Student: What are the two sequences?

Tutor: The target is a PD-(D/E)XK nuclease superfamily protein from an unclassified Rickettsia, possibly just one domain: MLGLINTLASDYIIDSERETGSGRADIMLIPRAGKQDNAIIIEYKICKSPEELESVAREGLEQIAKKRYEAKIKEYSHVQKIIKISMAFCGKEVALEYQL

The starting binder is a nanobody: QVQLQESGGGLVQAGGSLRLSCAASGNTDGIIRMGWYRQAPGKEREFVAGIIVVKPDYADSVKGRFTISRDNAKNTVYLQMNSLKPEDTAVYYCAALDFLSKKLYWGQGTQVTVSS

A model of the two together, with the target as the first chain:
């Protein structure tokens, strides 16, 4: 099985944004040509209570679809797959949704 | 399953430095985040530093003093701790988040003691 996540920053074109005041951020990682890695889109949010975790994680996955990141990534013919990940954090607690 | 092994803890004087290591092994293909938490006696475990894929993030209390980094070949993260203070005394736990299982894995912890 090919590795799903490459952790070497120099292997990616990285685009990340943080929305001030909302606790929300996103990261788009596009593997550089010559690598057979997956592209990765991450949205995450810091929540104030654990009760919000699952709904925030679910909503983040929907936000990835709305922002049309896939159109940008499709311009890179070497990308085999787009991994979409939404995370919500409250202290040491986490909820996560993903789509391969 | 993911196993985490911390090392590098010990006793150090205030103002000193330590470097912690955490090696992940087992089924590591889905690890999206690795990081460090700490717990002092009688207190709740608190976040210290993490890396989401390649992007680091820090608790306010350690910004500028601690640096998290990752070895590109080994699924190993490091925490370089500089300018240590007695209030940094705690057991430091490595944590890894696997997005496939949606599970947060924990190491056994390593003691850091900072004497005045």
């Amino acid at each position: 099985m090919l590795g799903l996540i490459n952790t070497l920053a120099s292997d990616y074109i990285i685009d990340s944004e943080r929305e001030t005041g909302s606790g929300r951020a996103d990261i788009m990682l596009i593997p550089r040509a010559g690598k057979q890695d997956n592209a990765i889109i991450i949205e995450y949010k810091i929540c104030k209570s654990p009760e919000e975790l699952e709904s925030v994680a679910r909503e983040g996955l929907e936000q990835i679809a709305k922002k049309r990141y896939e159109a940008k990534i499709k311009e890179y013919s070497h990308v085999q797959k787009i991994i979409k990940i939404s995370m919500a954090f409250c202290g040491k607690e986490v909820a996560l949704e993903y789509q391969l | 399953q993911v196993q985490l092994q911390e090392s590098g803890g010990g006793l150090v004087q205030a103002g000193g430095s330590l470097r912690l290591s955490c090696a992940a092994s087992g089924n590591t293909d889905g690890i999206i985040r690795m990081g460090w938490y700490r717990q002092a006696p009688g207190k709740e475990r608190e976040f210290v530093a993490g890396i989401i894929v390649v992007k680091p993030d820090y608790a306010d209390s350690v910004k500028g003093r601690f640096t998290i980094s990752r070895d590109n070949a080994k699924n190993t993260v490091y925490l370089q701790m500089n300018s240590l203070k007695p209030e940094d005394t705690a057991v430091y736990y490595c944590a890894a988040l696997d997005f496939l299982s949606k599970k947060l894995y924990w190491g056994q912890g390593t003691q850091v003691t900072v004497s005045s």

Numbering is sequential along each chain, not by an antibody scheme. All structures and binding outcomes here are computed, not measured.

Student: Where does the nanobody sit?

Tutor: Its three CDR loops and some framework residues cover the target's N-terminal loop and a largely hydrophobic surface of strands. Each round makes substitutions in the binder and is compared with the best design so far.

Student: What does Ile31Phe + Arg33Thr do?

Tutor: It is predicted to impair binding severely. In CDR1, Ile31 only grazes target Ile5, while Arg33 lies against target Phe89. Threonine may be too short to cover that ring, but the variant has no reliable placement to check.

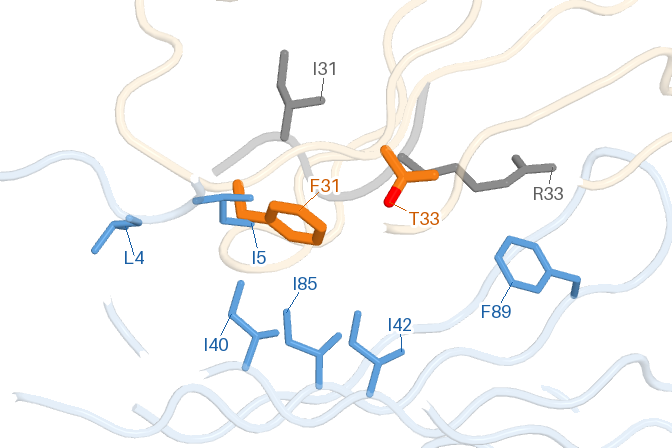
Ile31Phe + Arg33Thr overlaid on the earlier pose near target Ile5 and Phe89, with old side chains gray, new ones orange and target residues blue. Here and below, any dashes link polar atoms that lie close in one sampled model; the text goes by what most predictions agree on, which may be fewer bonds.

Student: And Asp29Leu + Val53Ile + Leu100Tyr?

Tutor: That is predicted to be neutral. Binder position 29 loses target Met1, and CDR2's Ile53 keeps target Leu29. In CDR3, Tyr100 leaves target Tyr98 and hydrogen-bonds to the backbone of target Leu4 and Ile5. Gains and losses may cancel, so the starting design stays.

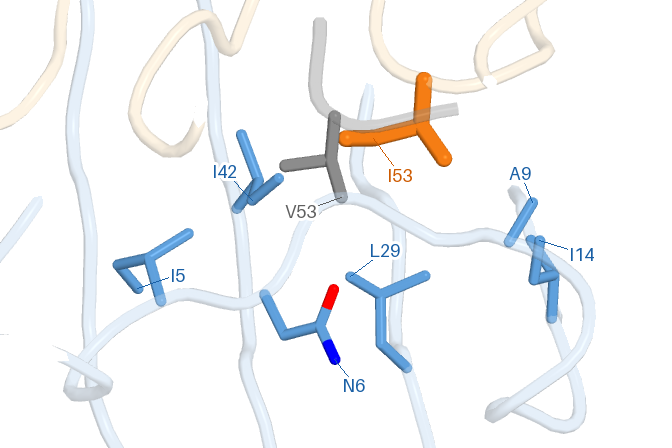
Val53Ile near target Ile14, Leu29 and Ile42.

Student: How about Val54Leu + Lys55Leu + Phe99Ile?

Tutor: This is expected to be a weaker binder. In CDR2, Leu54 reaches more of the target, and Leu55 removes a positive charge near target Arg18. CDR3's Ile99 still meets target Ile85, Leu96 and Tyr98. The contacts don't explain the decline, though isoleucine may fill that space less well than a ring.

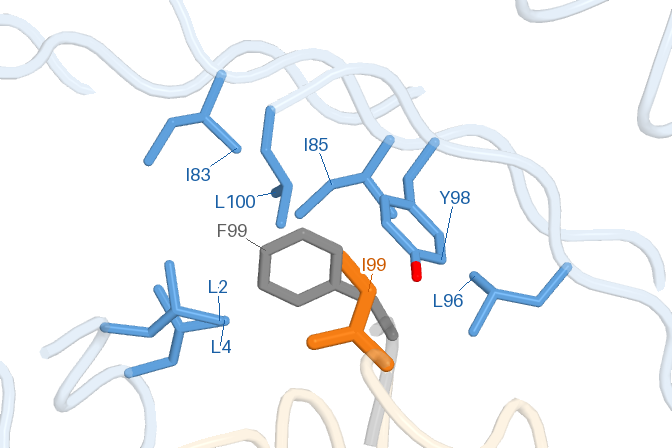
Phe99Ile among target Ile85, Leu96 and Tyr98.

Student: What about Arg33Phe + Val54Gly + Lys102Pro?

Tutor: It is expected to hurt badly, and its position on the target is uncertain. CDR3's Lys102 lies along target Leu96 and Tyr98 and forms a salt bridge with target Glu97. Proline offers neither that reach nor that charge, though the other substitutions could also be responsible.

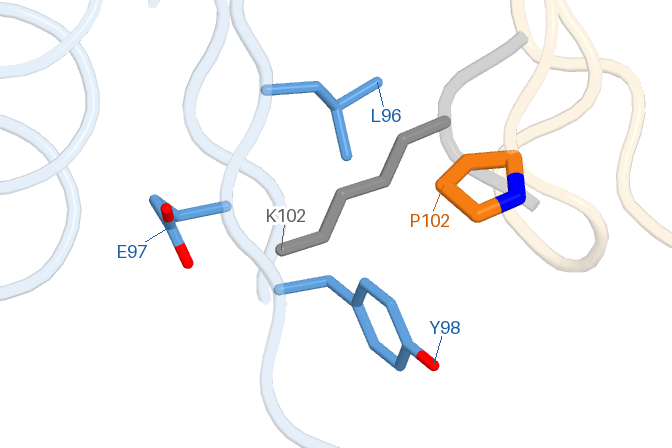
Lys102Pro overlaid on the earlier pose beside target Leu96, Glu97 and Tyr98.

Student: And Pro56Val + Leu100Glu?

Tutor: The pair is predicted to improve binding and becomes the best design so far. CDR2's Pro56 has no steady contact, whereas Val56 makes a backbone hydrogen bond to target Arg18. Replacing proline frees an amide and loosens the backbone, which may help. Binder Glu100 only brushes target Tyr98 and Leu100. Neither substitution can be credited alone.

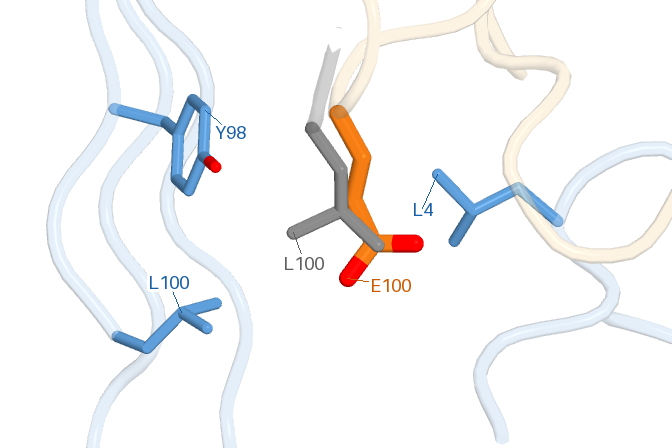
Leu100Glu near target Leu4, Tyr98 and Leu100.

Student: With those carried forward, what does Arg33Lys + Ile52Lys + Lys102Gly do?

Tutor: It is predicted to be strongly deleterious, with no dependable model of the complex. CDR2's Ile52 nestles among target Ile27, Ile42, Tyr44, Met87 and Phe89, where burying a charge is probably costly. Glycine also cannot make binder Lys102's salt bridge.

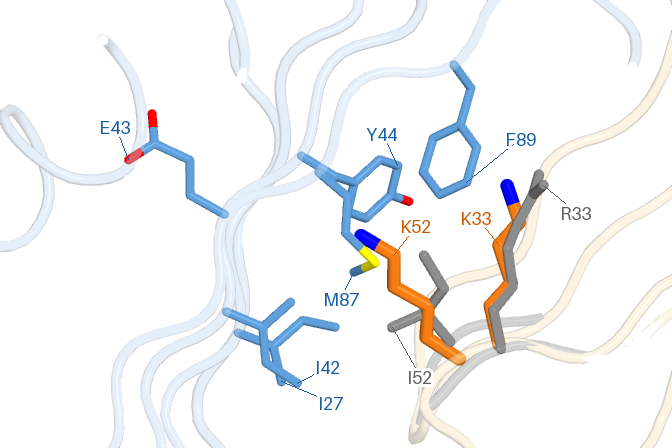
Ile52Lys + Arg33Lys overlaid on the earlier pose near target Ile27, Met87 and Phe89.

Student: How does Arg33Lys + Leu97Lys + Glu100Phe fare?

Tutor: It is expected to be a much weaker binder and cannot be placed reliably. CDR3's Leu97 rests on target Phe89, Val94 and Leu96, a greasy patch that offers lysine's charge no partner.

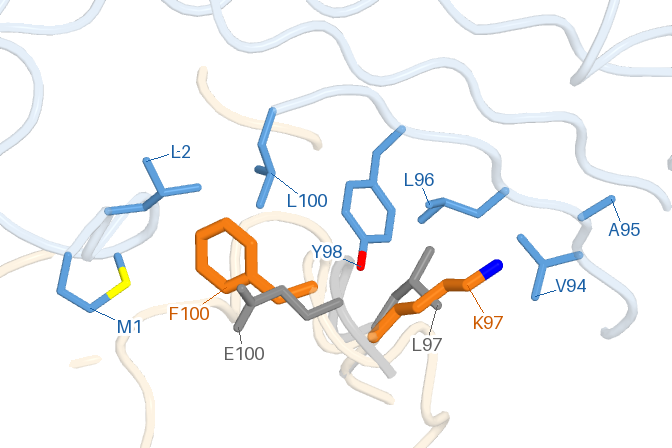
Glu100Phe + Leu97Lys overlaid on the earlier pose near target Val94, Leu96 and Tyr98.

Student: And Asp29Ser + Glu100Phe + Lys102Arg?

Tutor: Binding is predicted to be greatly impaired, and the pose is unresolved. Binder Asp29 touches target Met1 and pairs backbones with target Gly3, while binder Glu100 makes little contact. Serine could keep that pairing and arginine keeps lysine's charge, so the old contacts give no clear cause.

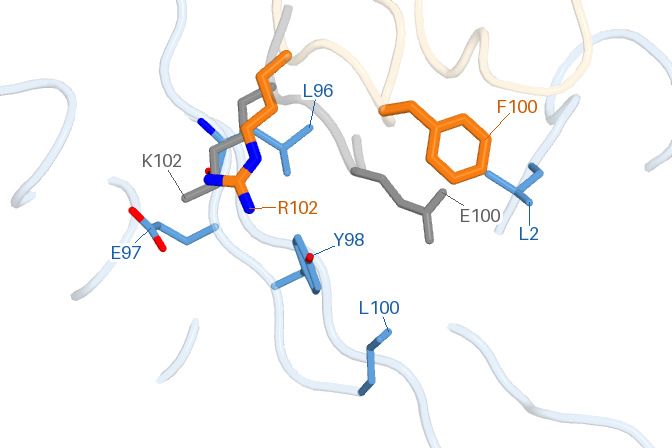
Lys102Arg + Glu100Phe near target Leu96, Glu97 and Tyr98.

Student: What of Leu97Lys + Glu100Asp + Lys102Met?

Tutor: These are expected to hurt considerably, leaving no trustworthy pose. CDR3 gains a charge where it meets target Phe89 and Leu96, and loses the one that pairs with target Glu97. Either mismatch could matter.

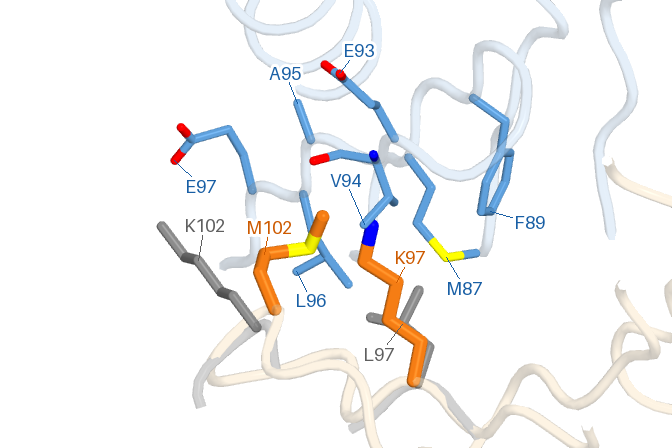
Lys102Met + Leu97Lys overlaid on the earlier pose near target Phe89, Leu96 and Glu97.

Student: And Ile31His + Ile52Arg + Val53Lys?

Tutor: The set is predicted to be highly deleterious, without a convincing placement. Binder Val53 touches target Ile14, Ile27 and Leu29, next to binder Ile52's hydrophobic pocket. Two positive charges there would probably shed water with little in return.

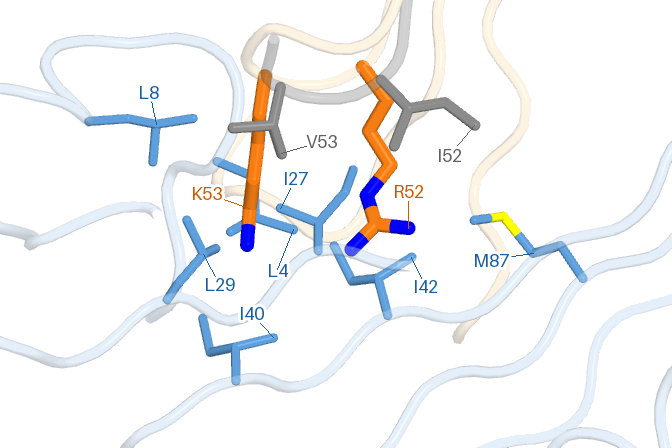
Ile52Arg + Val53Lys overlaid on the earlier pose near target Ile27, Leu29 and Ile42.

Student: What does Asp29Glu + Leu97Lys give?

Tutor: A far weaker binder is expected, again with an uncertain pose. Lysine against target Phe89 and Leu96 is the likelier cause, but the longer acid near target Met1 might contribute.

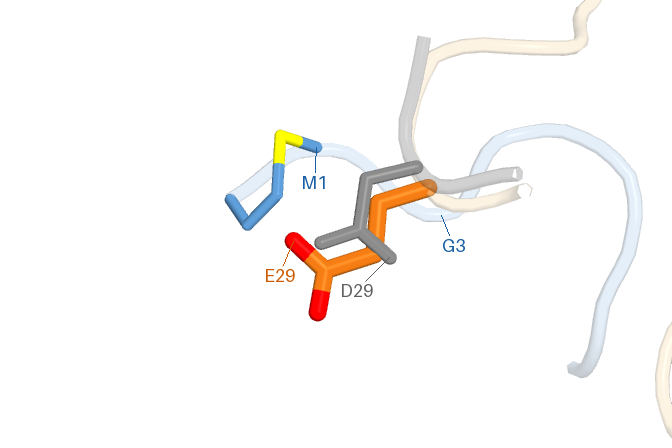
Asp29Glu overlaid on the earlier pose beside target Met1 and Gly3.

Student: How about Asp57Glu + Glu100Thr?

Tutor: It is predicted to impair binding. CDR2's Glu57 keeps aspartate's salt bridge to target Arg18 and hydrogen bond to target Tyr44, and adds target Ile46. Binder Thr100 just skims target Tyr98. Binder Lys102 loses a hydrogen bond to target Leu96's backbone, but the contacts don't settle the cause.

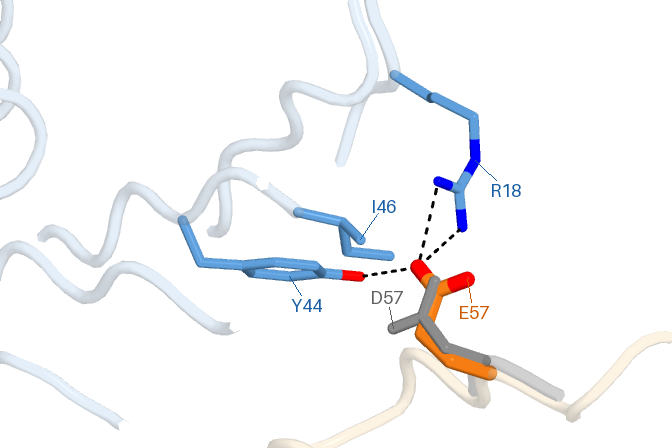
Asp57Glu with target Arg18, Tyr44 and Ile46.

Student: And Asp29Phe + Leu97Ile + Phe99Gly?

Tutor: That is expected to hurt greatly. The nanobody docks differently, with its Phe29 against target Tyr44, Ile46 and Phe89, and its Ile97 on target Leu8. Losing binder Phe99's ring from among target Ile85, Leu96 and Tyr98 may remove an anchor.

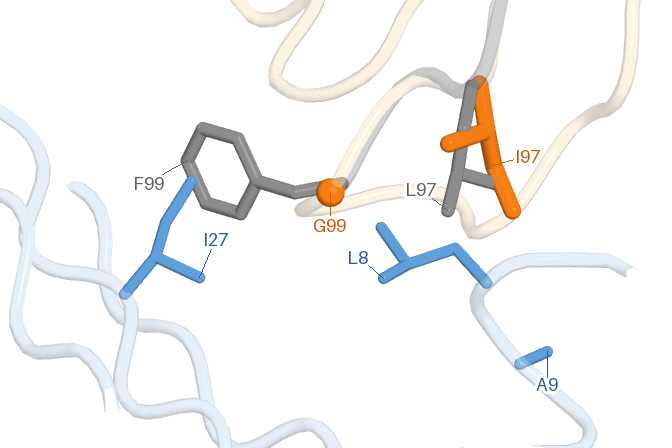
Phe99Gly + Leu97Ile near target Leu8, Ala9 and Ile27, with the old binder overlaid on the new pose.

Student: What about Ile32Val + Ile52Val + Lys55Glu?

Tutor: It is predicted to be beneficial and is now the best design so far. Binder Lys55 sits near the like charge of target Arg18, whereas Glu55 forms a salt bridge with it and hydrogen-bonds to target Ser16. CDR1's Val32 and CDR2's Val52 give up target Ile85 and Phe89 respectively, but both keep target Ile42 and Met87. Turning repulsion into attraction plausibly explains the gain, though no variant isolates it.

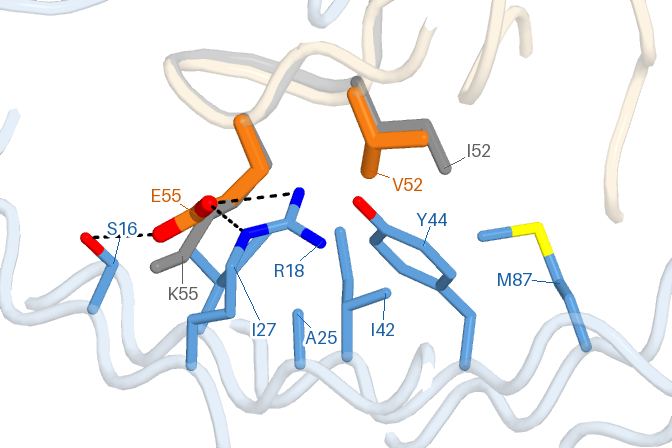
Lys55Glu + Ile52Val near target Ser16, Arg18, Ile27 and Met87.

Student: Building on that, what does Asp29Val + Asp57Gln do?

Tutor: It is predicted to impair binding sharply. The pose changes: binder Val29 leaves the target's N-terminus for target Tyr44, and binder Gln57 meets target Tyr12 and Gln36. An uncharged amide cannot form the salt bridge to target Arg18, which may help hold the earlier orientation.

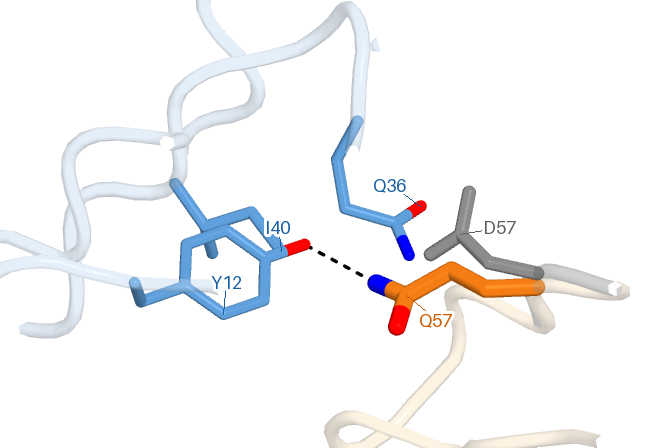
Asp57Gln near target Tyr12 and Gln36, with the old binder overlaid on the new pose.

Student: And Thr28Ile + Val54Ile + Asp57Gly?

Tutor: This is expected to be a much weaker binder, with no credible pose. CDR1's Thr28 only grazes the target, and binder Val54 touches target Ile14. Removing the carboxylate that engages target Arg18 and Tyr44 seems the most disruptive change.

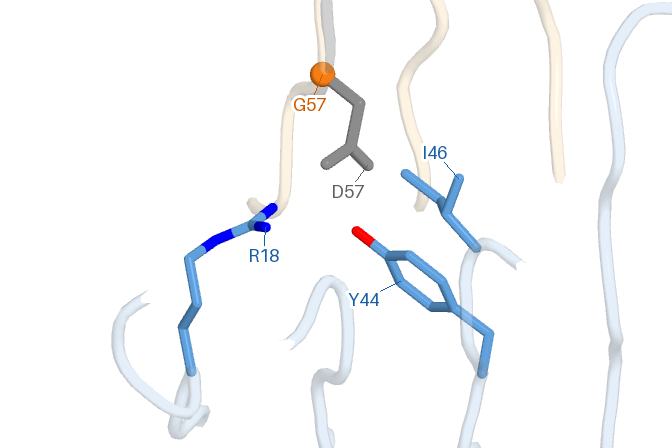
Asp57Gly overlaid on the earlier pose beside target Arg18, Tyr44 and Ile46.

Student: How does Asp57Leu + Leu97Pro fare?

Tutor: It is predicted to be strongly deleterious. Binder Leu57 keeps target Ile46 but loses target Arg18 and Tyr44, while binder Pro97 keeps target Phe89 and Leu96 but loses target Met87. Both polar pairing and hydrophobic fit appear to suffer.

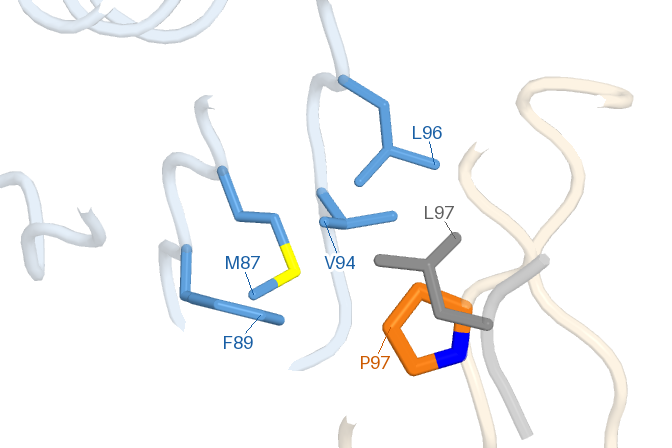
Leu97Pro near target Met87, Phe89 and Leu96.

Student: What of Asp29Asn + Phe99Leu + Lys102Tyr?

Tutor: They are expected to hurt severely, and no placement is dependable. Leucine may underfill binder Phe99's pocket, tyrosine cannot form a salt bridge with target Glu97, and asparagine might alter the hydrogen bonding to target Gly3.

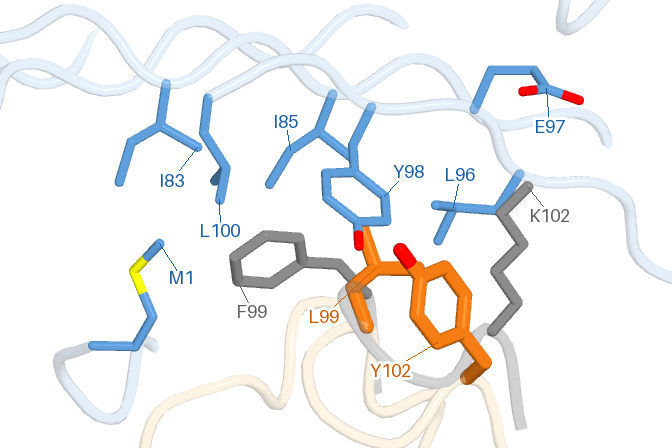
Phe99Leu + Lys102Tyr overlaid on the earlier pose near target Ile85, Glu97 and Tyr98.

Student: And Val53Asp + Leu97Val + Asp98Leu?

Tutor: A weaker binder is expected. Binder Asp53 hydrogen-bonds to target Thr7 but loses target Leu8, Ile14 and Leu29. The shorter binder Val97 scarcely reaches target Phe89 and Leu96, and binder Leu98 finds no steady partner. One new hydrogen bond probably cannot repay the lost packing.

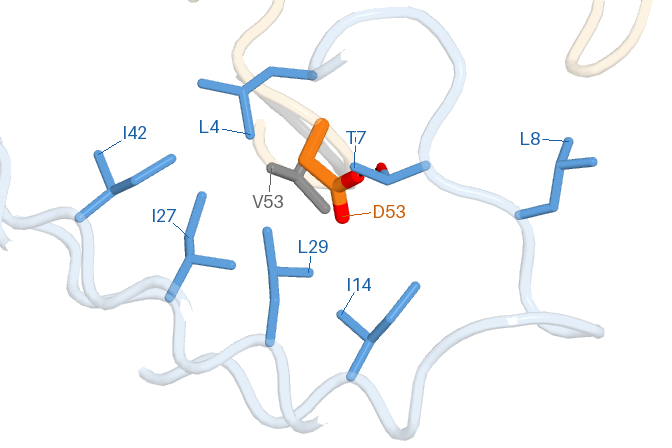
Val53Asp near target Thr7, Ile14, Ile27 and Leu29.

Student: Which design is best overall?

Tutor: The one carrying Ile32Val + Ile52Val + Lys55Glu + Pro56Val + Leu100Glu, which is expected to be a far stronger binder than the start: QVQLQESGGGLVQAGGSLRLSCAASGNTDGIVRMGWYRQAPGKEREFVAGIVVVEVDYADSVKGRFTISRDNAKNTVYLQMNSLKPEDTAVYYCAALDFESKKLYWGQGTQVTVSS

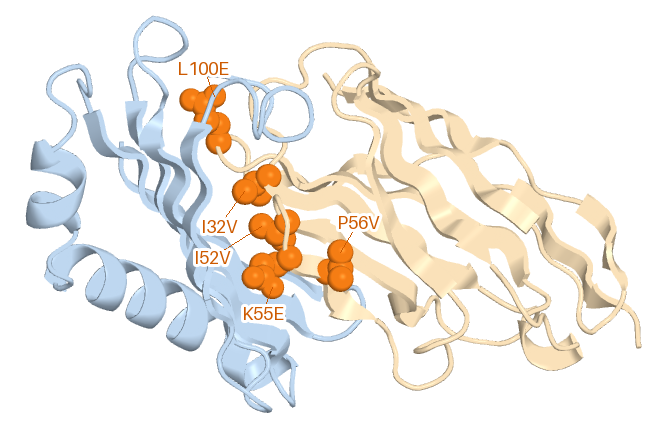
The final complex, with the target pale blue, the binder pale orange and side chains that differ from the start as orange spheres.

Student: So what does this target want from a binder?

Tutor: The predictions favor a hydrophobic center with matched charges around it. Binder positions 32, 52 and 53 suit small aliphatic side chains over target Ile27, Leu29, Ile42 and Met87. Binder Leu97 covers target Phe89 and Leu96, and binder Phe99 fits among target Ile85, Leu96 and Tyr98.

Around target Arg18, they favor binder Glu55 and Asp57, with Val56 supplying a backbone hydrogen bond. Elsewhere they favor keeping binder Lys102 opposite target Glu97, Arg33 against target Phe89 and, less clearly, Asp29 at the target's N-terminus.

They disfavor charges at binder positions 52, 53 and 97, smaller side chains at 97 and 99, and losing the charge at 57 or 102. Since substitutions always come in groups, each of these preferences remains an inference.